Redesigning a minibinder for a Rhodobacterales head-tail adaptor protein

The target, a head-tail adaptor protein from Rhodobacterales: MRAADFDIVVTFQKKIRVPNGGGGHVVDWPEEGDAGNAKRWAAVWSNRQSTSDEEVDGSRVANAADYRLIVRSDSFVQAVTHDWRVLIGGQPYAIKSVALPDRVRGTITMIIQGGQPT

The starting binder, 94 residues long: SHSNLLAEISDKELENIFRGVFDVENKSAQAIVAKLFKSLPPEFADEFFDIQNEALEKLDKVKKKGKDKKKLDKIYKEKIKRIRKLVKKIEKAQ

Structure prediction before any mutation:
Amino acid sequence: MRAADFDIVVTFQKKIRVPNGGGGHVVDWPEEGDAGNAKRWAAVWSNRQSTSDEEVDGSRVANAADYRLIVRSDSFVQAVTHDWRVLIGGQPYAIKSVALPDRVRGTITMIIQGGQPT
Amino acid sequence: SHSNLLAEISDKELENIFRGVFDVENKSAQAIVAKLFKSLPPEFADEFFDIQNEALEKLDKVKKKGKDKKKLDKIYKEKIKRIRKLVKKIEKAQ
Repeated sequence: MRAADFDIVVTFQKKIRVPNGGGGHVVDWPEEGDAGNAKRWAAVWSNRQSTSDEEVDGSRVANAADYRLIVRSDSFVQAVTHDWRVLIGGQPYAIKSVALPDRVRGTITMIIQGGQPT
Repeated sequence: SHSNLLAEISDKELENIFRGVFDVENKSAQAIVAKLFKSLPPEFADEFFDIQNEALEKLDKVKKKGKDKKKLDKIYKEKIKRIRKLVKKIEKAQ
């Protein structure tokens, strides 16, 4: 993986569960400078396999677009799970899966999905 | 072609570009940094990438809503200083 492939800045955000005063919780997201919020350079590629599965339903699932996101492995990124989200160009993407770190390349690959409100 | 692009950009312009990559709507700043990555020989491109990510790791702890301008300025000044050392390494290797 060459450094030039990591040409998009993304923001990782860890989900926060905030009590709503009625015994339930609402979801919130950390702001810049808070724990669980950080920017990283990433490679982002289209993920055609996930799109194929959803086409069988007779529509292209207009609210879903799957991408492969690749980042350099570090202690912050290693904590990312499917409970987190990622922002790209201000748009939120759900994290569908996080692969084990690729120790040969020093990267972590994630499958992300756009077009759904979070 | 030879990668003197970093040497041709002033410190002020380079700082403006680096600050611009945090603006999610500023595709121009991200494209410029990506072009700089691609213009460098591989061994120097890796060091440039490390400088970028290490600056981002320091920025993880800075709250922009708090207007902590002094901490931001220091991080960007240190980033530029590291880039100028990298430029000297590239020039020496040529």

The site combined the target's nonpolar Ala4, Phe6, Val9, Ala38 and Trp41 with its charged Asp7, Lys39, Arg40 and Arg72. Three binder helices met this surface, with Val21, Gln30, Val33, Phe37 and Phe49 gathered around target Trp41. All structures and binding outcomes here were computed by a prediction model, and none was measured.

Round 1. The F22E + K61S variant was predicted to bind about as tightly as the starting design, which was kept. Binder position 22 lost its contact with target Lys39, and position 61 its faint touch on target Gly33. Binder Val24 now leaned on that lysine, perhaps making up for the missing ring.

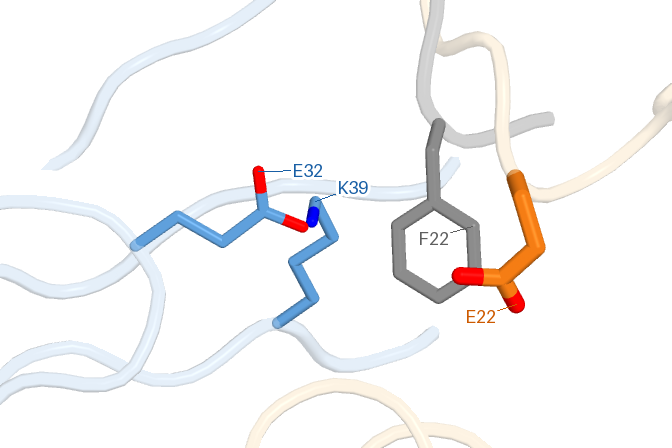
F22E near target Glu32 and Lys39, with the old side chain gray, the new one orange and target residues blue. The close-ups each come from a single predicted structure, whose polar contacts are dashed; only those that persist from model to model count as bonds in the text.

Round 2. For V24A + Q30E + F37Y + D50E, predicted affinity declined. Binder positions 30 and 37 both left target Trp41, and the longer Glu50 lost the salt bridge that Asp50 had made with target Arg72. Either loss could have outweighed the contacts gained elsewhere. Position 24 had no steady contact before or after.

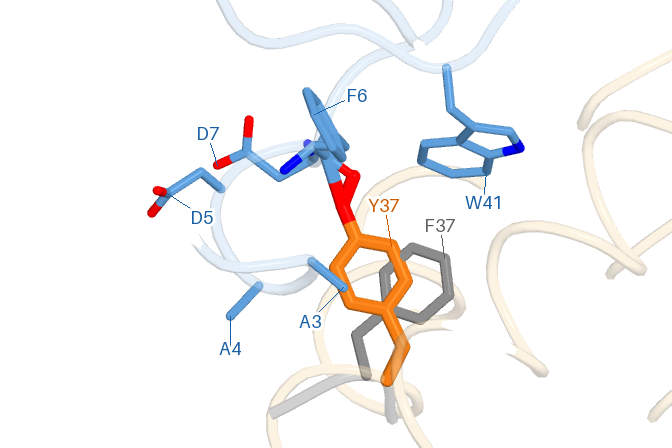
F37Y with target Ala3, Ala4, Phe6 and Trp41.

Round 3. The model placed F49E + D50L far below the starting design and could not dock it reliably. Binder Phe49 had rested against target Phe6, Trp41 and Arg72, while binder Asp50 paired with that arginine. Putting charge in the nonpolar spot and a hydrocarbon in the charged one probably suited neither.

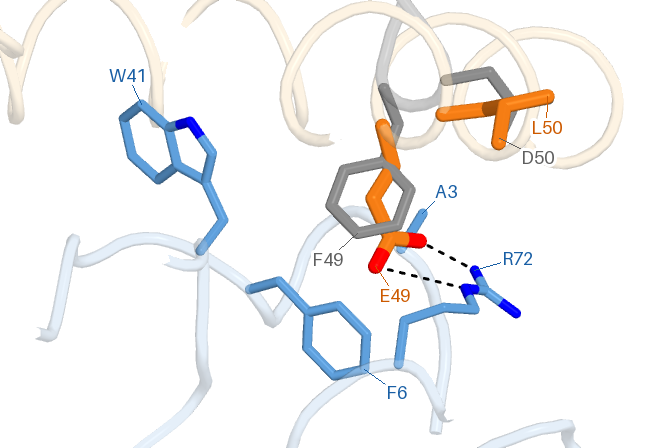
F49E + D50L with target Phe6, Trp41 and Arg72.

Round 4. With L56E + D60T, the binder was predicted to grip far worse, and its placement became uncertain. Binder Leu56 had lain along target Lys39 and Arg40, and binder Asp60 against target Ala38. Lysine and arginine have long hydrocarbon stems, which may favor leucine over glutamate despite their positive tips.

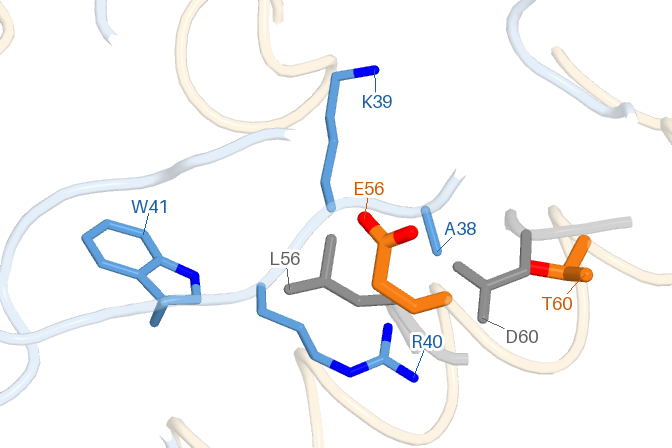
L56E + D60T with target Ala38, Lys39 and Arg40.

Round 5. The binder carrying A34H + D60S far outperformed the starting design in predicted binding and became the best design so far. Its His34 touched target Asp7, as alanine had. Its Ser60 stayed against target Ala38 and added hydrogen bonds to the target backbone at Lys39 and, through its own backbone, Gly33. Binder Glu25 also gained a salt bridge to target Lys39. The small serine may have allowed a closer fit, though neither change was tested alone.

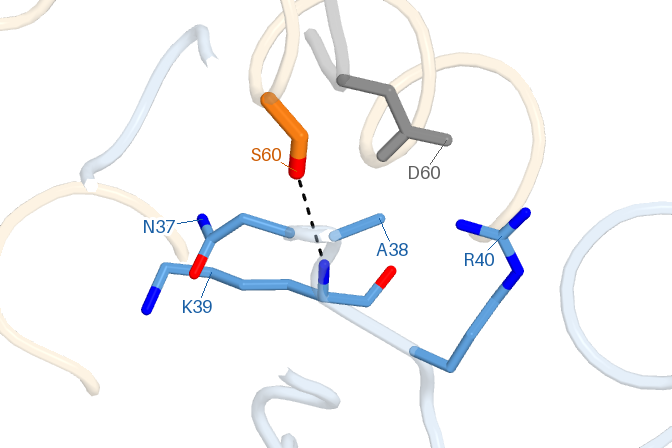
D60S with target Asn37, Ala38, Lys39 and Arg40.

Round 6. With V21L + H34K + F49Y + K67H introduced, computed affinity fell sharply. Binder Val21 and Phe49 had both flanked target Trp41, so larger replacements may have crowded it. No dependable complex emerged to show whether the binder's new Lys34 could pair with target Asp7.

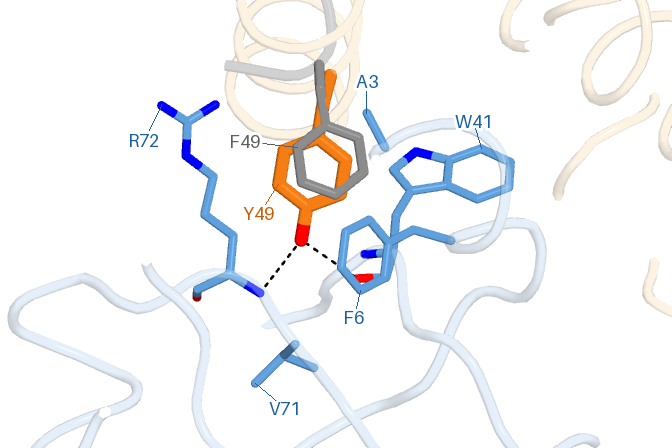
F49Y with target Phe6, Trp41 and Arg72.

Round 7. The N53A + K64Y variant was predicted to bind far less tightly than the best design so far, with no settled position. Binder Asn53 had hydrogen-bonded to the backbone of target Trp41, which an alanine side chain cannot do. Tyrosine may also have disturbed the backbone bond between binder position 64 and target Glu32.

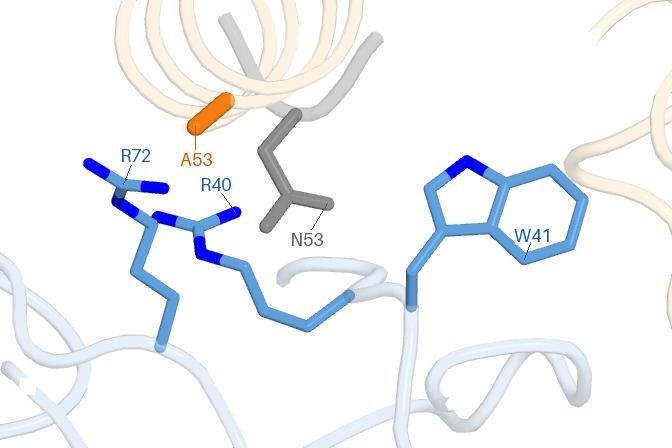
N53A with target Arg40, Trp41 and Arg72.

Round 8. For F37L + D46E + K63E + K67S, modelled affinity declined steeply. Binder Leu37 met target Ala3 and Ala4, and binder Glu46 still paired with target Arg72. Reversing the charge at binder position 63, however, removed a salt bridge to target Asp34. The binder shifted, and its Glu25 and Asp50 lost their salt bridges too, plausibly adding to the cost.

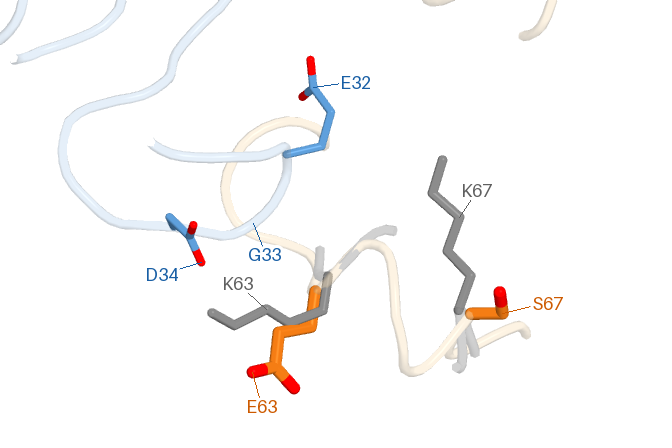
K63E + K67S with target Glu32, Gly33 and Asp34.

Round 9. The prediction put D46E + F49Y below the best design so far. Binder Glu46 kept the salt bridge to target Arg72, and the new residues added hydrogen bonds to the target backbone at Ala3 and Trp41. These contacts do not explain the decline.

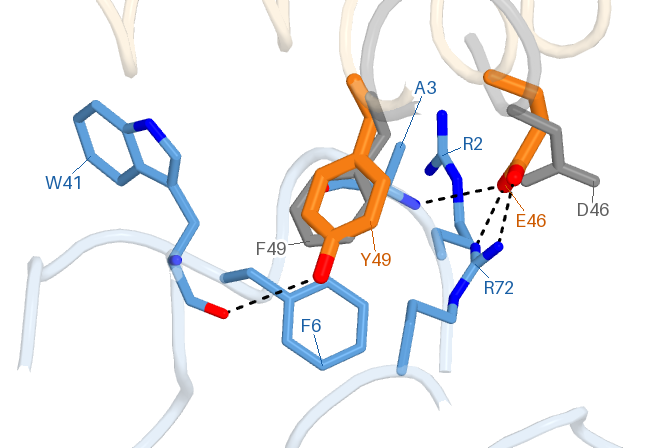
D46E + F49Y with target Ala3, Phe6, Trp41 and Arg72.

Round 10. With D46S + Q52T, the expected grip was far worse, and the model could not place the binder with confidence. Binder Gln52 had only grazed target Trp41, whereas binder Asp46 had formed a salt bridge with target Arg72. Losing that charge seemed the likelier cause.

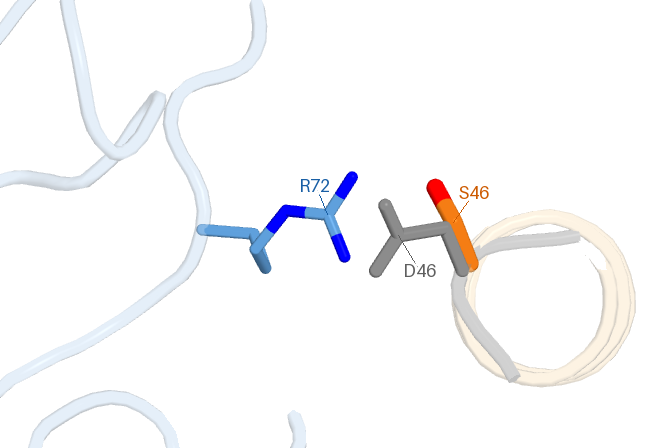
D46S near target Arg72, with the variant laid onto the earlier design's pose.

Round 11. The binder carrying Q30V + V33L + H34G + S60Q fell far short of the best design so far in predicted binding, leaving no trustworthy complex. Its Gln30 and Ser60 had hydrogen-bonded to the target backbone, and its Val33 had touched target Trp41. The changes may have disrupted these contacts, with glycine also loosening the second helix.

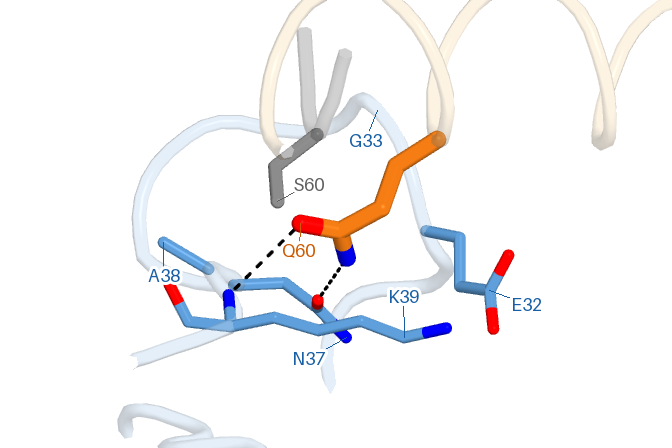
S60Q with target Gly33, Ala38 and Lys39.

Round 12. With Q30H + H34F introduced, predicted affinity dropped steeply and the binding geometry was unclear. Binder Gln30 had reached the backbone of target Val9, a bond that a stiffer histidine might miss. Phenylalanine at binder position 34 would also set a bulky nonpolar ring beside the target's charged Asp7.

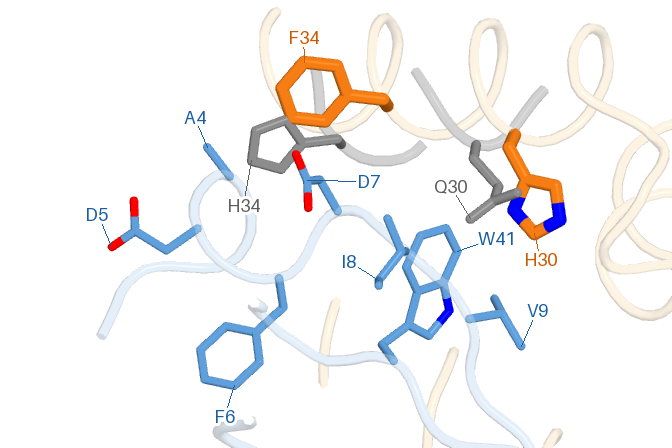
Q30H + H34F with target Asp7, Val9 and Trp41.

Round 13. The F49E + N53L variant was modelled as binding far less tightly than the best design so far, and could not be reliably positioned. Glutamate again replaced the binder's nonpolar contact with target Phe6, while leucine lacked the amide with which binder Asn53 could bond to the target backbone. Both may have hurt.

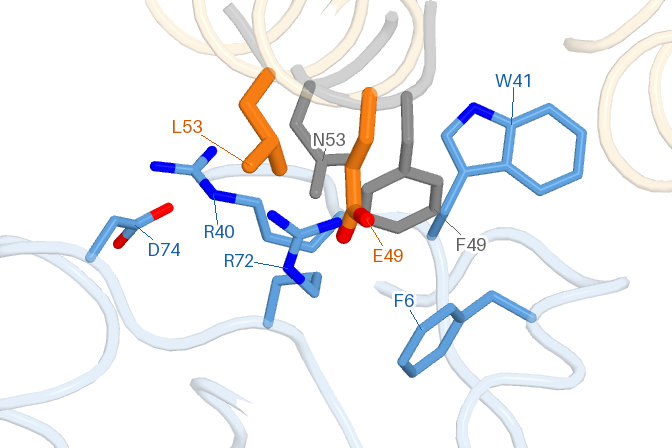
F49E + N53L laid onto the earlier design's pose, with target Phe6, Arg40, Trp41 and Arg72.

Round 14. For F37I + P42D, predicted affinity improved, and both changes were carried forward. Binder Phe37 had only brushed target Ala4, but isoleucine settled against both Ala3 and Ala4, suggesting a better fit to these small residues. Binder Asp42 made slight contact with target Arg2, perhaps adding some charge attraction.

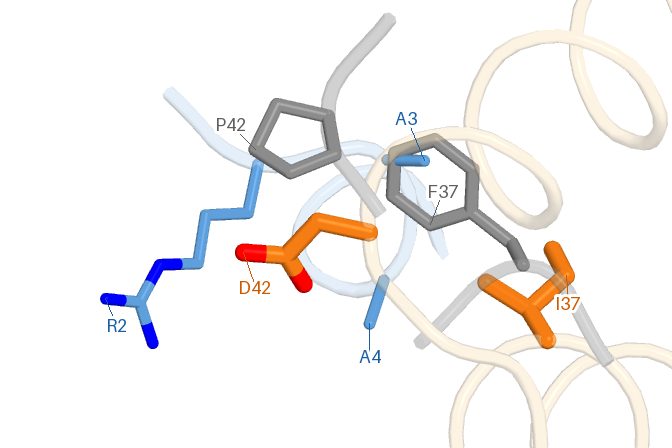
F37I + P42D with target Arg2, Ala3 and Ala4.

Round 15. The model ranked E8K + D46F far below the new best design. Binder Phe46 lay against target Ala3, Phe6 and Arg72 but gave up the salt bridge to that arginine, and binder Glu25 lost its bonds to target Thr11 and Lys39. Extra packing apparently could not replace those polar links. Binder position 8 made no steady contact either way.

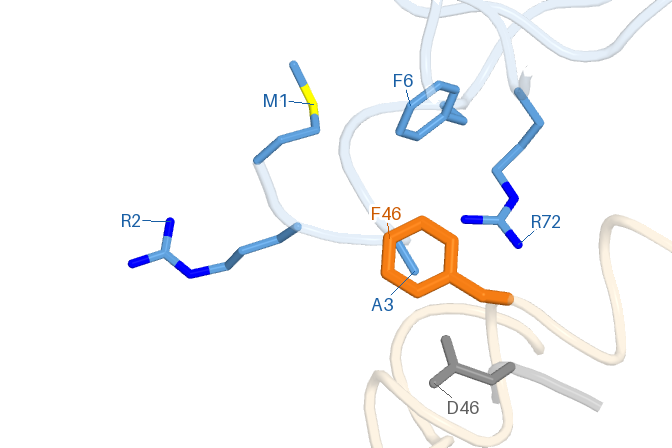
D46F with target Ala3, Phe6 and Arg72.

Round 16. With F22Y + L56E + S60T + K61E, the predicted grip was far worse, and no clear arrangement emerged. Binder Leu56 had been touching target Val9, Lys39, Arg40 and Trp41. Binder Glu56 and Thr60 had also appeared together in round 4, casting suspicion on the pair without separating their effects.

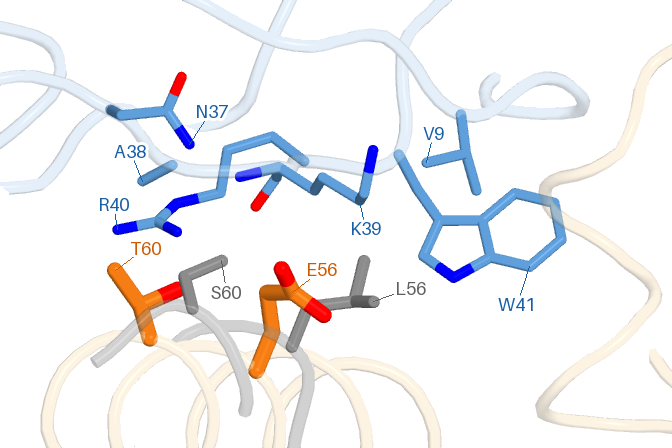
L56E + S60T laid onto the earlier design's pose, with target Ala38, Lys39, Arg40 and Trp41.

Round 17. The binder carrying E25K + N53F + E57R + K63L greatly underperformed the best design so far in predicted binding, and its docking was uncertain. Its Glu25, Glu57 and Lys63 had formed salt bridges with target Lys39, Arg40 and Asp34, respectively. Reversing or removing those charges probably cost attraction and introduced repulsion, while phenylalanine could not supply asparagine's hydrogen bond.

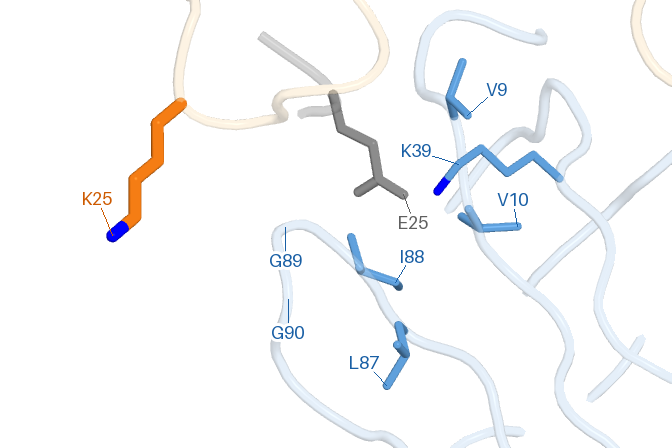
E25K laid onto the earlier design's pose, with target Val9, Lys39 and Gly89.

Round 18. With F22M + D50E + E57D + S60G introduced, computed affinity fell. Binder Asp57 kept the salt bridge to target Arg40, but binder Glu50 again failed to pair with target Arg72. The binder also lost the hydrogen bonds at position 60 and the bridge from its Glu25 to target Lys39, any of which could have mattered.

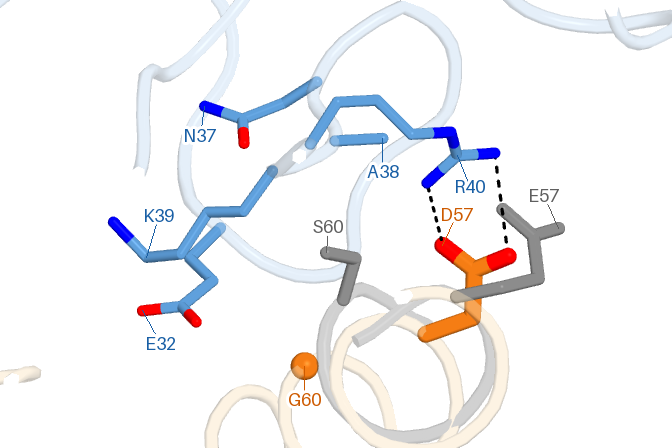
E57D + S60G with target Glu32, Ala38, Lys39 and Arg40.

Round 19. The F22Y + H34A + F49I + E57D variant was predicted to bind more tightly than the best design so far and replaced it. Binder Tyr22 stayed against target Lys39 and gained a hydrogen bond to target Glu32, a plausible benefit of its hydroxyl. Binder Ile49 left target Trp41 but held Ala3, Phe6 and Arg72, while binder Ala34 and Asp57 kept their target partners, Asp7 and Arg40. No single change could be credited.

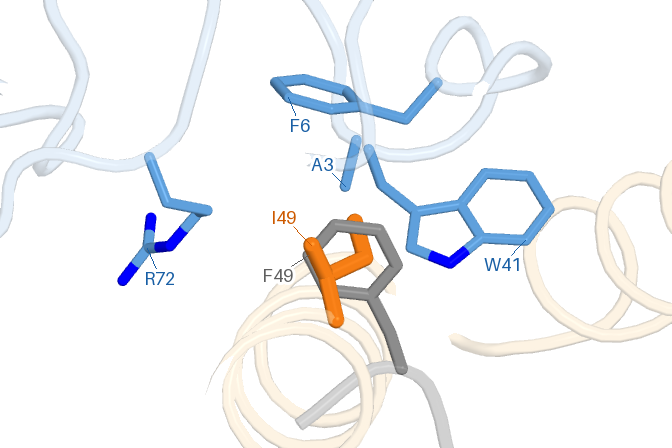
F49I with target Ala3, Phe6, Trp41 and Arg72.

The best design overall came from round 19 and was predicted to bind far better than the start. With position 34 back to alanine, it carried F22Y + F37I + P42D + F49I + E57D + D60S.

Its sequence: SHSNLLAEISDKELENIFRGVYDVENKSAQAIVAKLIKSLPDEFADEFIDIQNEALDKLSKVKKKGKDKKKLDKIYKEKIKRIRKLVKKIEKAQ

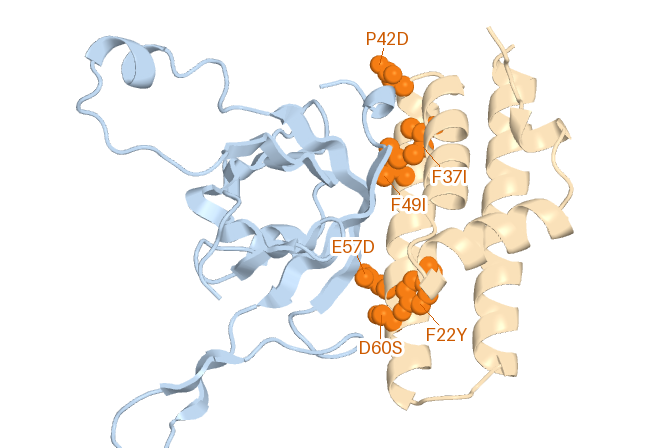
The final complex, with the target pale blue, the binder pale orange and side chains that differ from the start as orange spheres.

The predictions favored a nonpolar center ringed by matching charges, although changes always came in groups, so each position's preference is an inference. Binder Val21, Gln30, Val33 and Gln52 surrounded target Trp41, and binder Leu56 lay along target Lys39. Isoleucine at binder positions 37 and 49 suited the target's Ala3, Ala4 and Phe6 patch, where an aromatic ring was not required.

Around that center, the favored binder offered aspartates at 46 and 50 to target Arg72, acids at 25 and 57 to target Lys39 and Arg40, and a lysine at 63 or 64 to target Asp34. Its Tyr22 and Asn53 supplied hydrogen bonds. A small serine was favored at 60, though in the final complex it simply rested against target Glu32.

The predictions argued against glutamate at binder positions 49 and 56, replacing Asn53, and removing or reversing the paired charges. Even the mild-looking D46E, D50E and F49Y appeared only in designs with weaker predicted binding, which suggests that side-chain length and shape mattered here alongside charge.